# Substitutions in a nanobody against a Pandoraea head-tail joining protein

The starting design is a 124-residue nanobody (VHH), set against a head-tail joining protein from Pandoraea, or possibly one domain of it.

Target: MPLDPSRFFEAFARHGLLDEAVVTLAGNVQPLEPVQVRFWQPDQPILGGKVIATSYGMEFQTADLPGLAKGAKVVIAGVTYTVARVPTKIDNGFFSHADLQK

Starting design: QVQLVESGGGLVQAGGSLRLSCAASRRIDNLQKAAWFRQAPGKEREFVAKIYWSNGYTTYGDSVKGRFTISRDNAEYLVYLQMDSLKPEDTAVYYCAAVASDYYGGRFSEKDYWGQGTQVTVSS

Numbering is sequential along each chain and follows no antibody scheme. All structures, and all gains, losses and ties in binding, are computed rather than measured.

The binder's K33, K50 and Y52 converge on target D19, while its F37, V99 and W114 gather around target L17. CDR1 lies along target W40, Q41, D43 and I46, and CDR3 reaches target R38, W40, E59 and D91. Each round makes substitutions in the template, the best design so far.

## Round 1: Q32N and F108I

Binder Q32 packs against target W40 and Q41 and hydrogen-bonds to D43 and the Q41 backbone. Binder F108 rests on target W40, I52 and A53. Does this pair weaken or strengthen the predicted grip?

Neither: it is essentially unchanged, and the template stays. The pose shifts, with N32 bonding to the target's F39 backbone and I108 meeting target R38, W40, M58 and E59. Binder Y103 also gains target W40 and H97, so new contacts may offset lost ones.

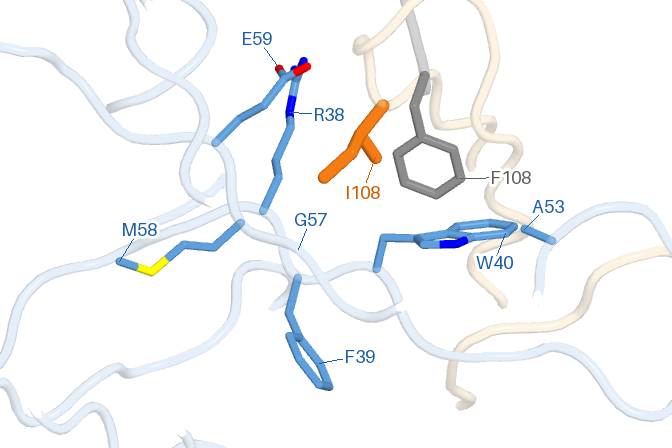
F108I, with the old side chain gray, the new one orange and target residues, including R38, W40, M58 and E59, blue. Throughout, dashed lines are the polar contacts of just the one model drawn; some don't hold up in repeat predictions, and the text doesn't count them.

## Round 2: Y57V

Binder Y57, in CDR2, lies against target A77. What does valine here mean for binding?

Predicted binding is greatly reduced, and no reliable pose emerges. Valine probably cannot cover the surface that the ring does.

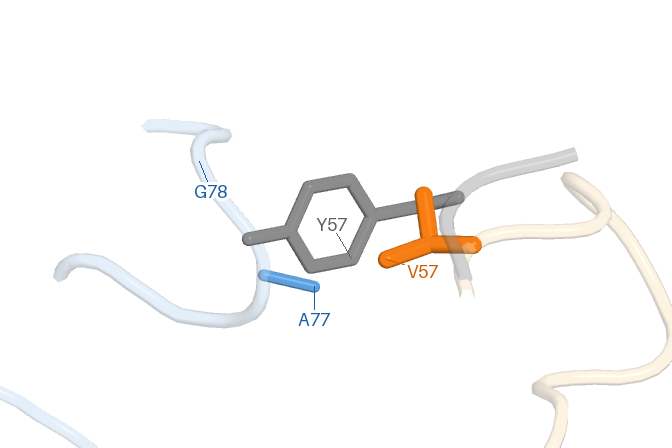
Y57V beside target A77 and G78.

## Round 3: S54A and F108D

Binder S54 hydrogen-bonds to target Q41, and binder F108 sits on target W40, I52 and A53. Will the target be bound less tightly?

Yes, in the prediction, and the binder's placement becomes uncertain. A charge on that nonpolar patch could be costly, but the lost serine hydroxyl may also matter.

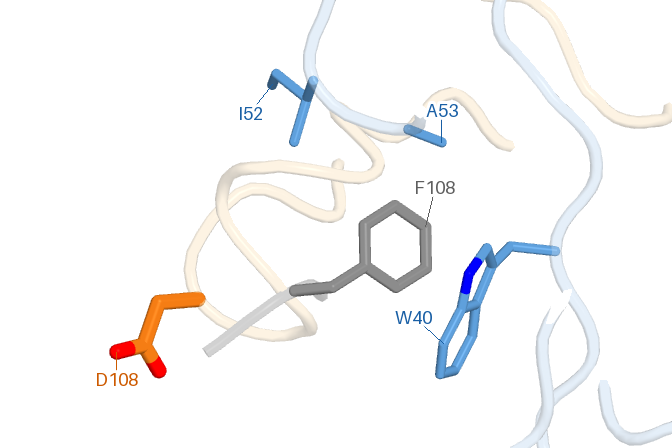
F108D laid onto the earlier design's pose, near target W40, I52 and A53.

## Round 4: D29N

Binder D29, in CDR1, only grazes target I46. Would you expect asparagine to help engagement?

No, predicted engagement seems unaffected, and D29 stays. N29 packs against target I46 and G49 and bonds to the target's K50 backbone, yet these contacts bring no evident advantage.

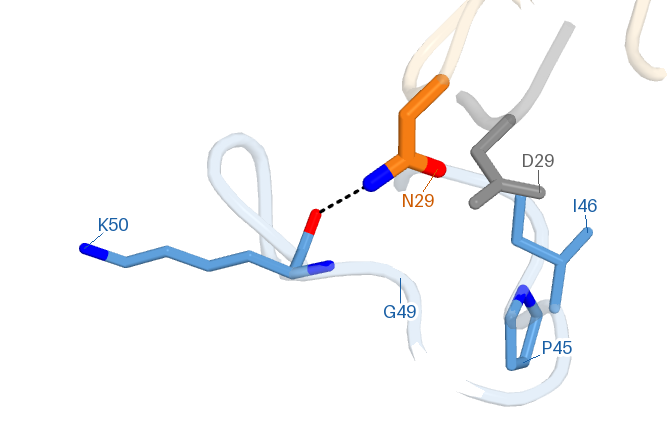
D29N among target P45, I46, G49 and K50.

## Round 5: F108Y

Binder F108, in CDR3, covers target W40, I52 and A53. Is the tyrosine variant a stronger binder than the template?

Yes, it is predicted to be stronger and becomes the template. Y108 keeps target W40 and A53 but leaves I52, and binder Q32 stops packing on target Q41. The ring still suits this patch, but the contacts do not explain the gain.

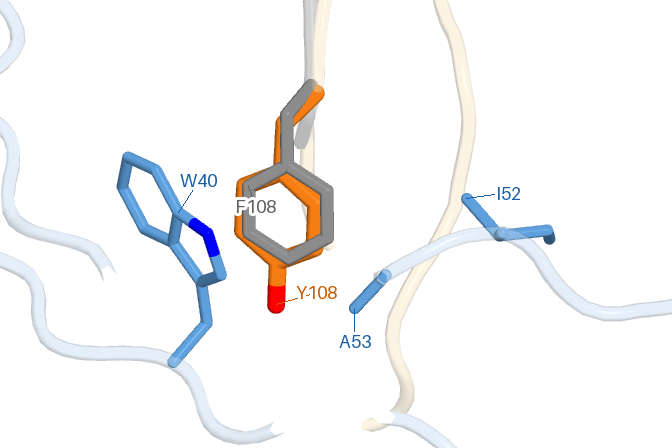
F108Y against target W40, I52 and A53.

## Round 6: Y57L

Binder Y57 now spans target A77 and G78. Does leucine loosen or tighten the grip?

It loosens the modelled grip. L57 holds target A77 but loses G78, while binder D112 picks up target F12. A flat ring probably fits these small residues better than a branched chain.

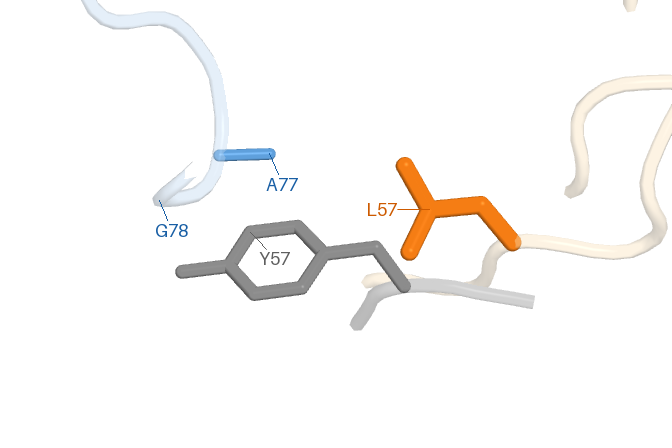
Y57L near target A77 and G78.

## Round 7: N30L and N55S

Binder N30 rests against target D43, and binder N55 brushes target Q41, A77 and V79. How does binding respond?

Computed binding falls sharply, leaving no dependable pose. Leucine may be a poor neighbour for the acidic D43, though neither substitution is tested alone.

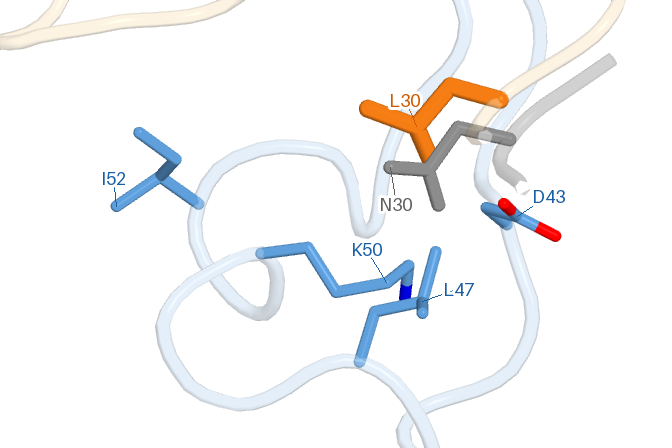
N30L near target D43, L47, K50 and I52.

## Round 8: N30M

Methionine alone replaces binder N30, the CDR1 neighbour of target D43. Will the hold be less tight?

Yes, a looser hold is predicted. M30 still touches D43, but the pose moves. Although binder Y103 gains target A53, the binder loses Q32's packing on target W40, K50's salt bridge to target D19 and S101's bond to target D43. The longer side chain may push the binder out of register.

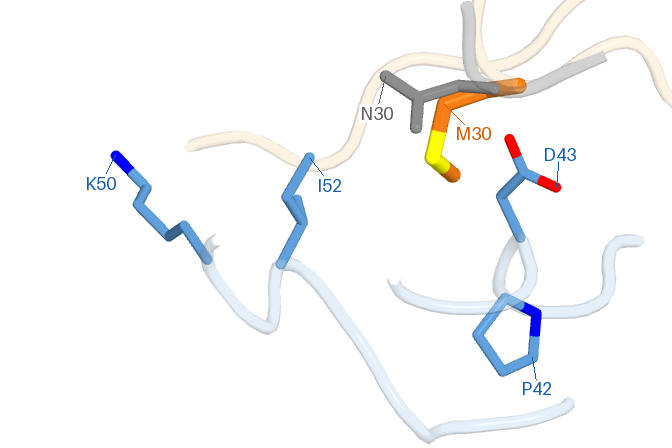
N30M near target P42, D43, K50 and I52.

## Round 9: Y57S and S101H

Binder Y57 covers target A77 and G78, and binder S101 hydrogen-bonds to target D43. Should these substitutions help the binder engage?

No, they are expected to hinder it severely, and no convincing complex forms. Removing the ring, crowding D43 with histidine, or both could be responsible.

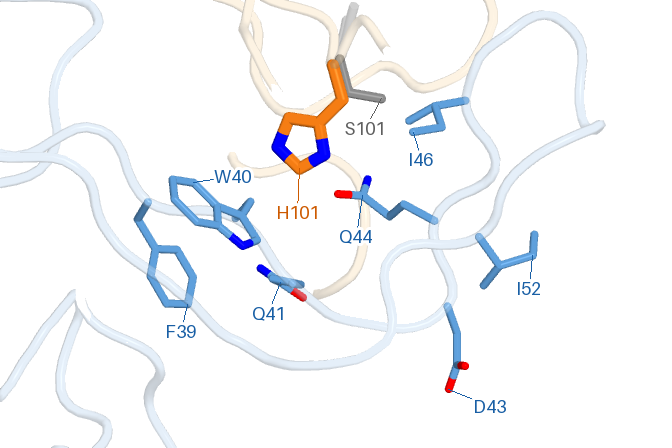
S101H with target residues including W40, Q41, D43 and I52.

## Round 10: N30R and K50H

Binder N30 touches target D43. Binder K50 forms a salt bridge with target D19 and bonds to the L18 backbone. Is this variant stronger than the template?

No, it is predicted to be far weaker, with no settled pose. Histidine is shorter than lysine and mostly uncharged, so it may lose the bridge, while arginine's bulk could also interfere.

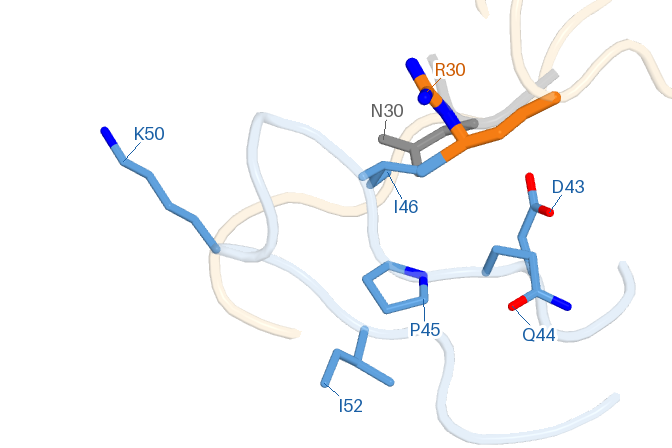
N30R near target D43, Q44, I46 and K50.

## Round 11: Y52A and R107Y

Binder Y52 hydrogen-bonds to target D19 and packs against it, F39 and A77. Binder R107 lies on target I90 and pairs with D91. Does the grip weaken or strengthen?

It weakens greatly in the model, which cannot place the binder reliably. Each substitution removes a partner of a target aspartate, so either could contribute.

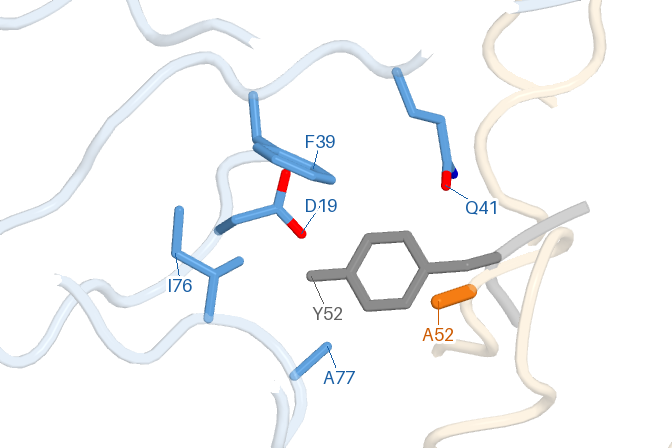
Y52A near target D19, F39 and A77.

## Round 12: Y57I

Isoleucine replaces the binder's Y57 ring over target A77 and G78. What is the consequence for binding?

Predicted binding drops steeply, and the pose is unresolved. Like valine, isoleucine branches next to the backbone, which may fit even less well than leucine.

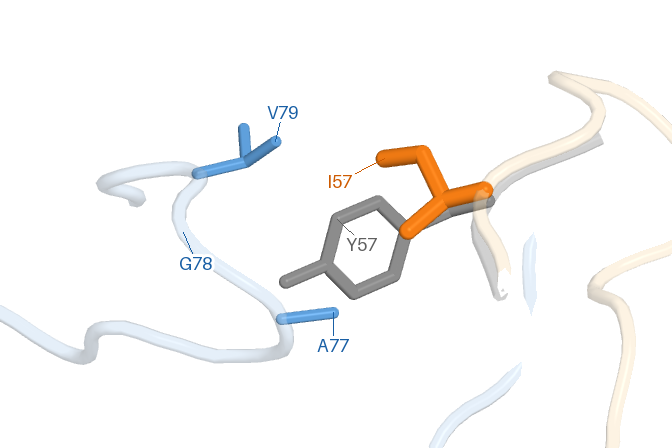
Y57I beside target A77, G78 and V79.

## Round 13: Y52I and S54K

Binder Y52 contacts target D19, F39 and A77, and binder S54 hydrogen-bonds to target Q41. Will the target be held less tightly?

Yes, much less tightly by prediction, with no trustworthy pose. Isoleucine cannot hydrogen-bond to D19 and lysine may crowd the loop, but their effects cannot be separated.

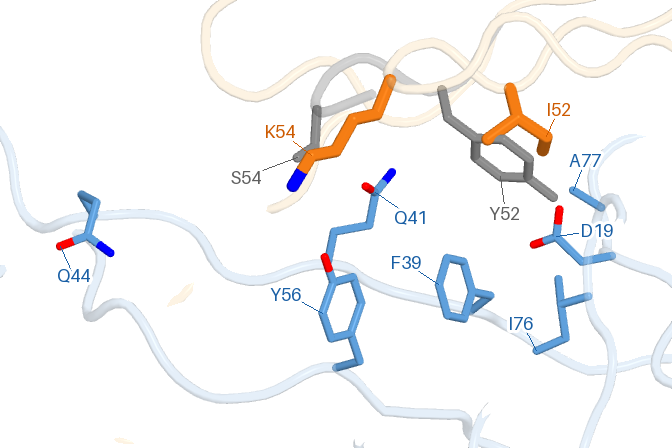
Y52I and S54K near target D19, F39, Q41, Q44 and A77.

## Round 14: D112E

Binder D112, in CDR3, hardly reaches target L17. Would you expect glutamate to help?

Yes, it is predicted to help and joins the template. E112 packs against target F12 and L17, probably thanks to its extra methylene, since the charge is unchanged. Binder D29 gains target I46, and binder R107 regains a salt bridge to target E59 while nearing the like-charged R38.

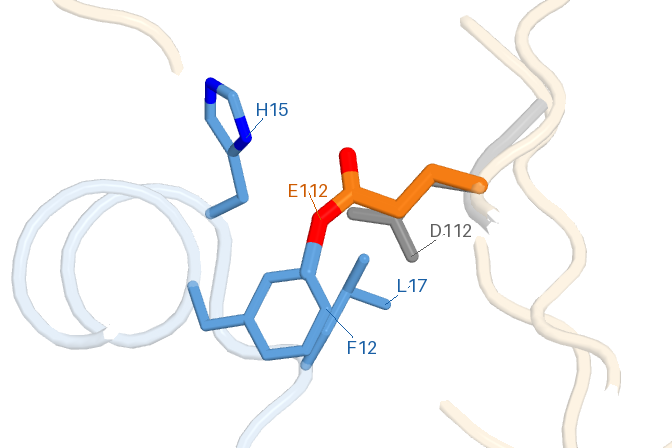
D112E beside target F12, H15 and L17.

## Round 15: D29Q

Binder D29 now nestles against target I46 and G49. Does glutamine make a stronger binder?

No, the prediction is weaker. Q29 only skims target G49 and K50. Because neutral asparagine was tolerated earlier, extra length is a likelier cause than lost charge.

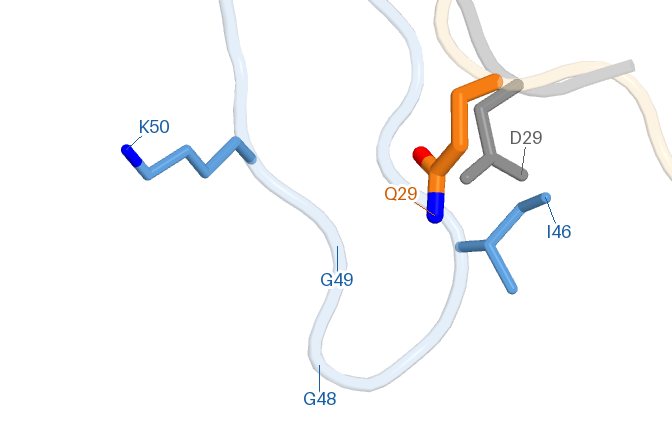
D29Q near target I46, G49 and K50.

## Round 16: Y57S

Serine, this time alone, replaces binder Y57 at target A77 and G78. Does it strengthen or weaken the grip?

It greatly weakens the computed grip, and no credible pose remains. A hydroxyl without the ring appears insufficient. This substitution could account for round 9 by itself, leaving the effect of S101H unknown.

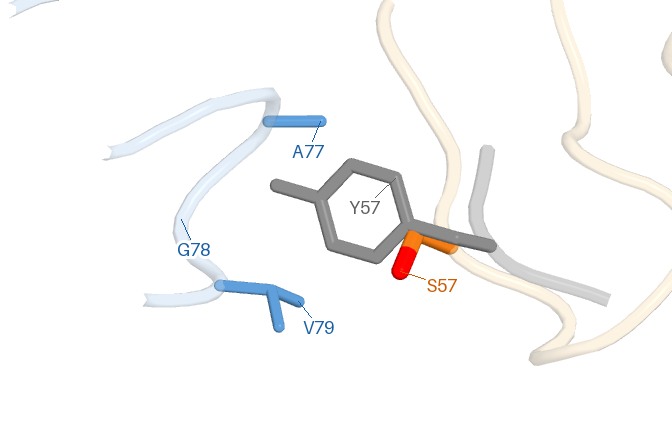
Y57S beside target A77, G78 and V79.

## Round 17: W53Y

Binder W53, in CDR2, makes only glancing contact with target Q44. How does tyrosine affect binding?

Predicted binding is reduced. Y53 touches Q44 just as lightly, binder D29 loses target I46, and binder R107 moves away from target R38. These contacts offer no clear explanation, though tryptophan might support the loop's shape.

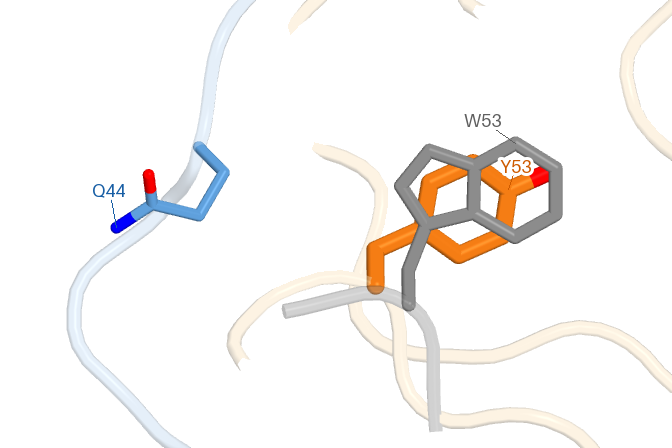
W53Y near target Q44.

## Round 18: S54G and S109T

Binder S54 now only brushes target Q41 and Q44, and binder S109 grazes target R38. Will the target be bound less tightly?

No, more tightly according to the prediction, and both substitutions are kept. The G54 backbone hydrogen-bonds to target Q44, while T109 has no lasting target contact. Binder Y52 gains packing on target F39 and binder N55 bonds to the target's A77 backbone, although binder D29 loses target I46. Glycine's flexibility may let CDR2 settle closer, but neither substitution can be credited separately.

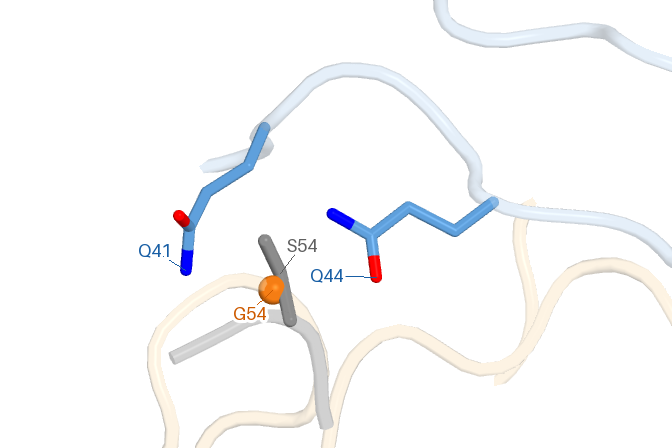
S54G beside target Q41 and Q44.

## What this target wants from a binder

The best design carries S54G, F108Y, S109T and D112E. It is predicted to bind far better than the start, with moderate confidence in its interface.

Final design: QVQLVESGGGLVQAGGSLRLSCAASRRIDNLQKAAWFRQAPGKEREFVAKIYWGNGYTTYGDSVKGRFTISRDNAEYLVYLQMDSLKPEDTAVYYCAAVASDYYGGRYTEKEYWGQGTQVTVSS

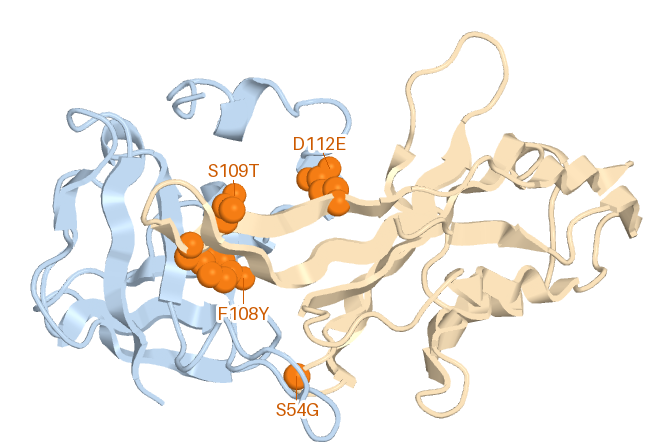
The final complex, with the target pale blue, the binder pale orange and side chains that differ from the start as orange spheres.

The predictions favor polar partners for the target's charges. Binder K33, K50 and Y52 surround target D19, binder Q32 and S101 bond to target D43, binder R107 pairs with target E59 and D91, and binder E110 pairs with target R38. These roles rest mainly on modelled contacts, since none of these positions was varied alone.

For packing, they favor tyrosine at binder 57 over target A77 and G78, and at binder 108 on target W40 and A53. Target L17 is covered by binder F37, V99, W114 and the longer acid E112. Glycine at binder 54 is favored together with threonine at 109.

They argue against small or aliphatic replacements for binder Y57, longer side chains at binder 29 or 30, and tyrosine in place of binder W53.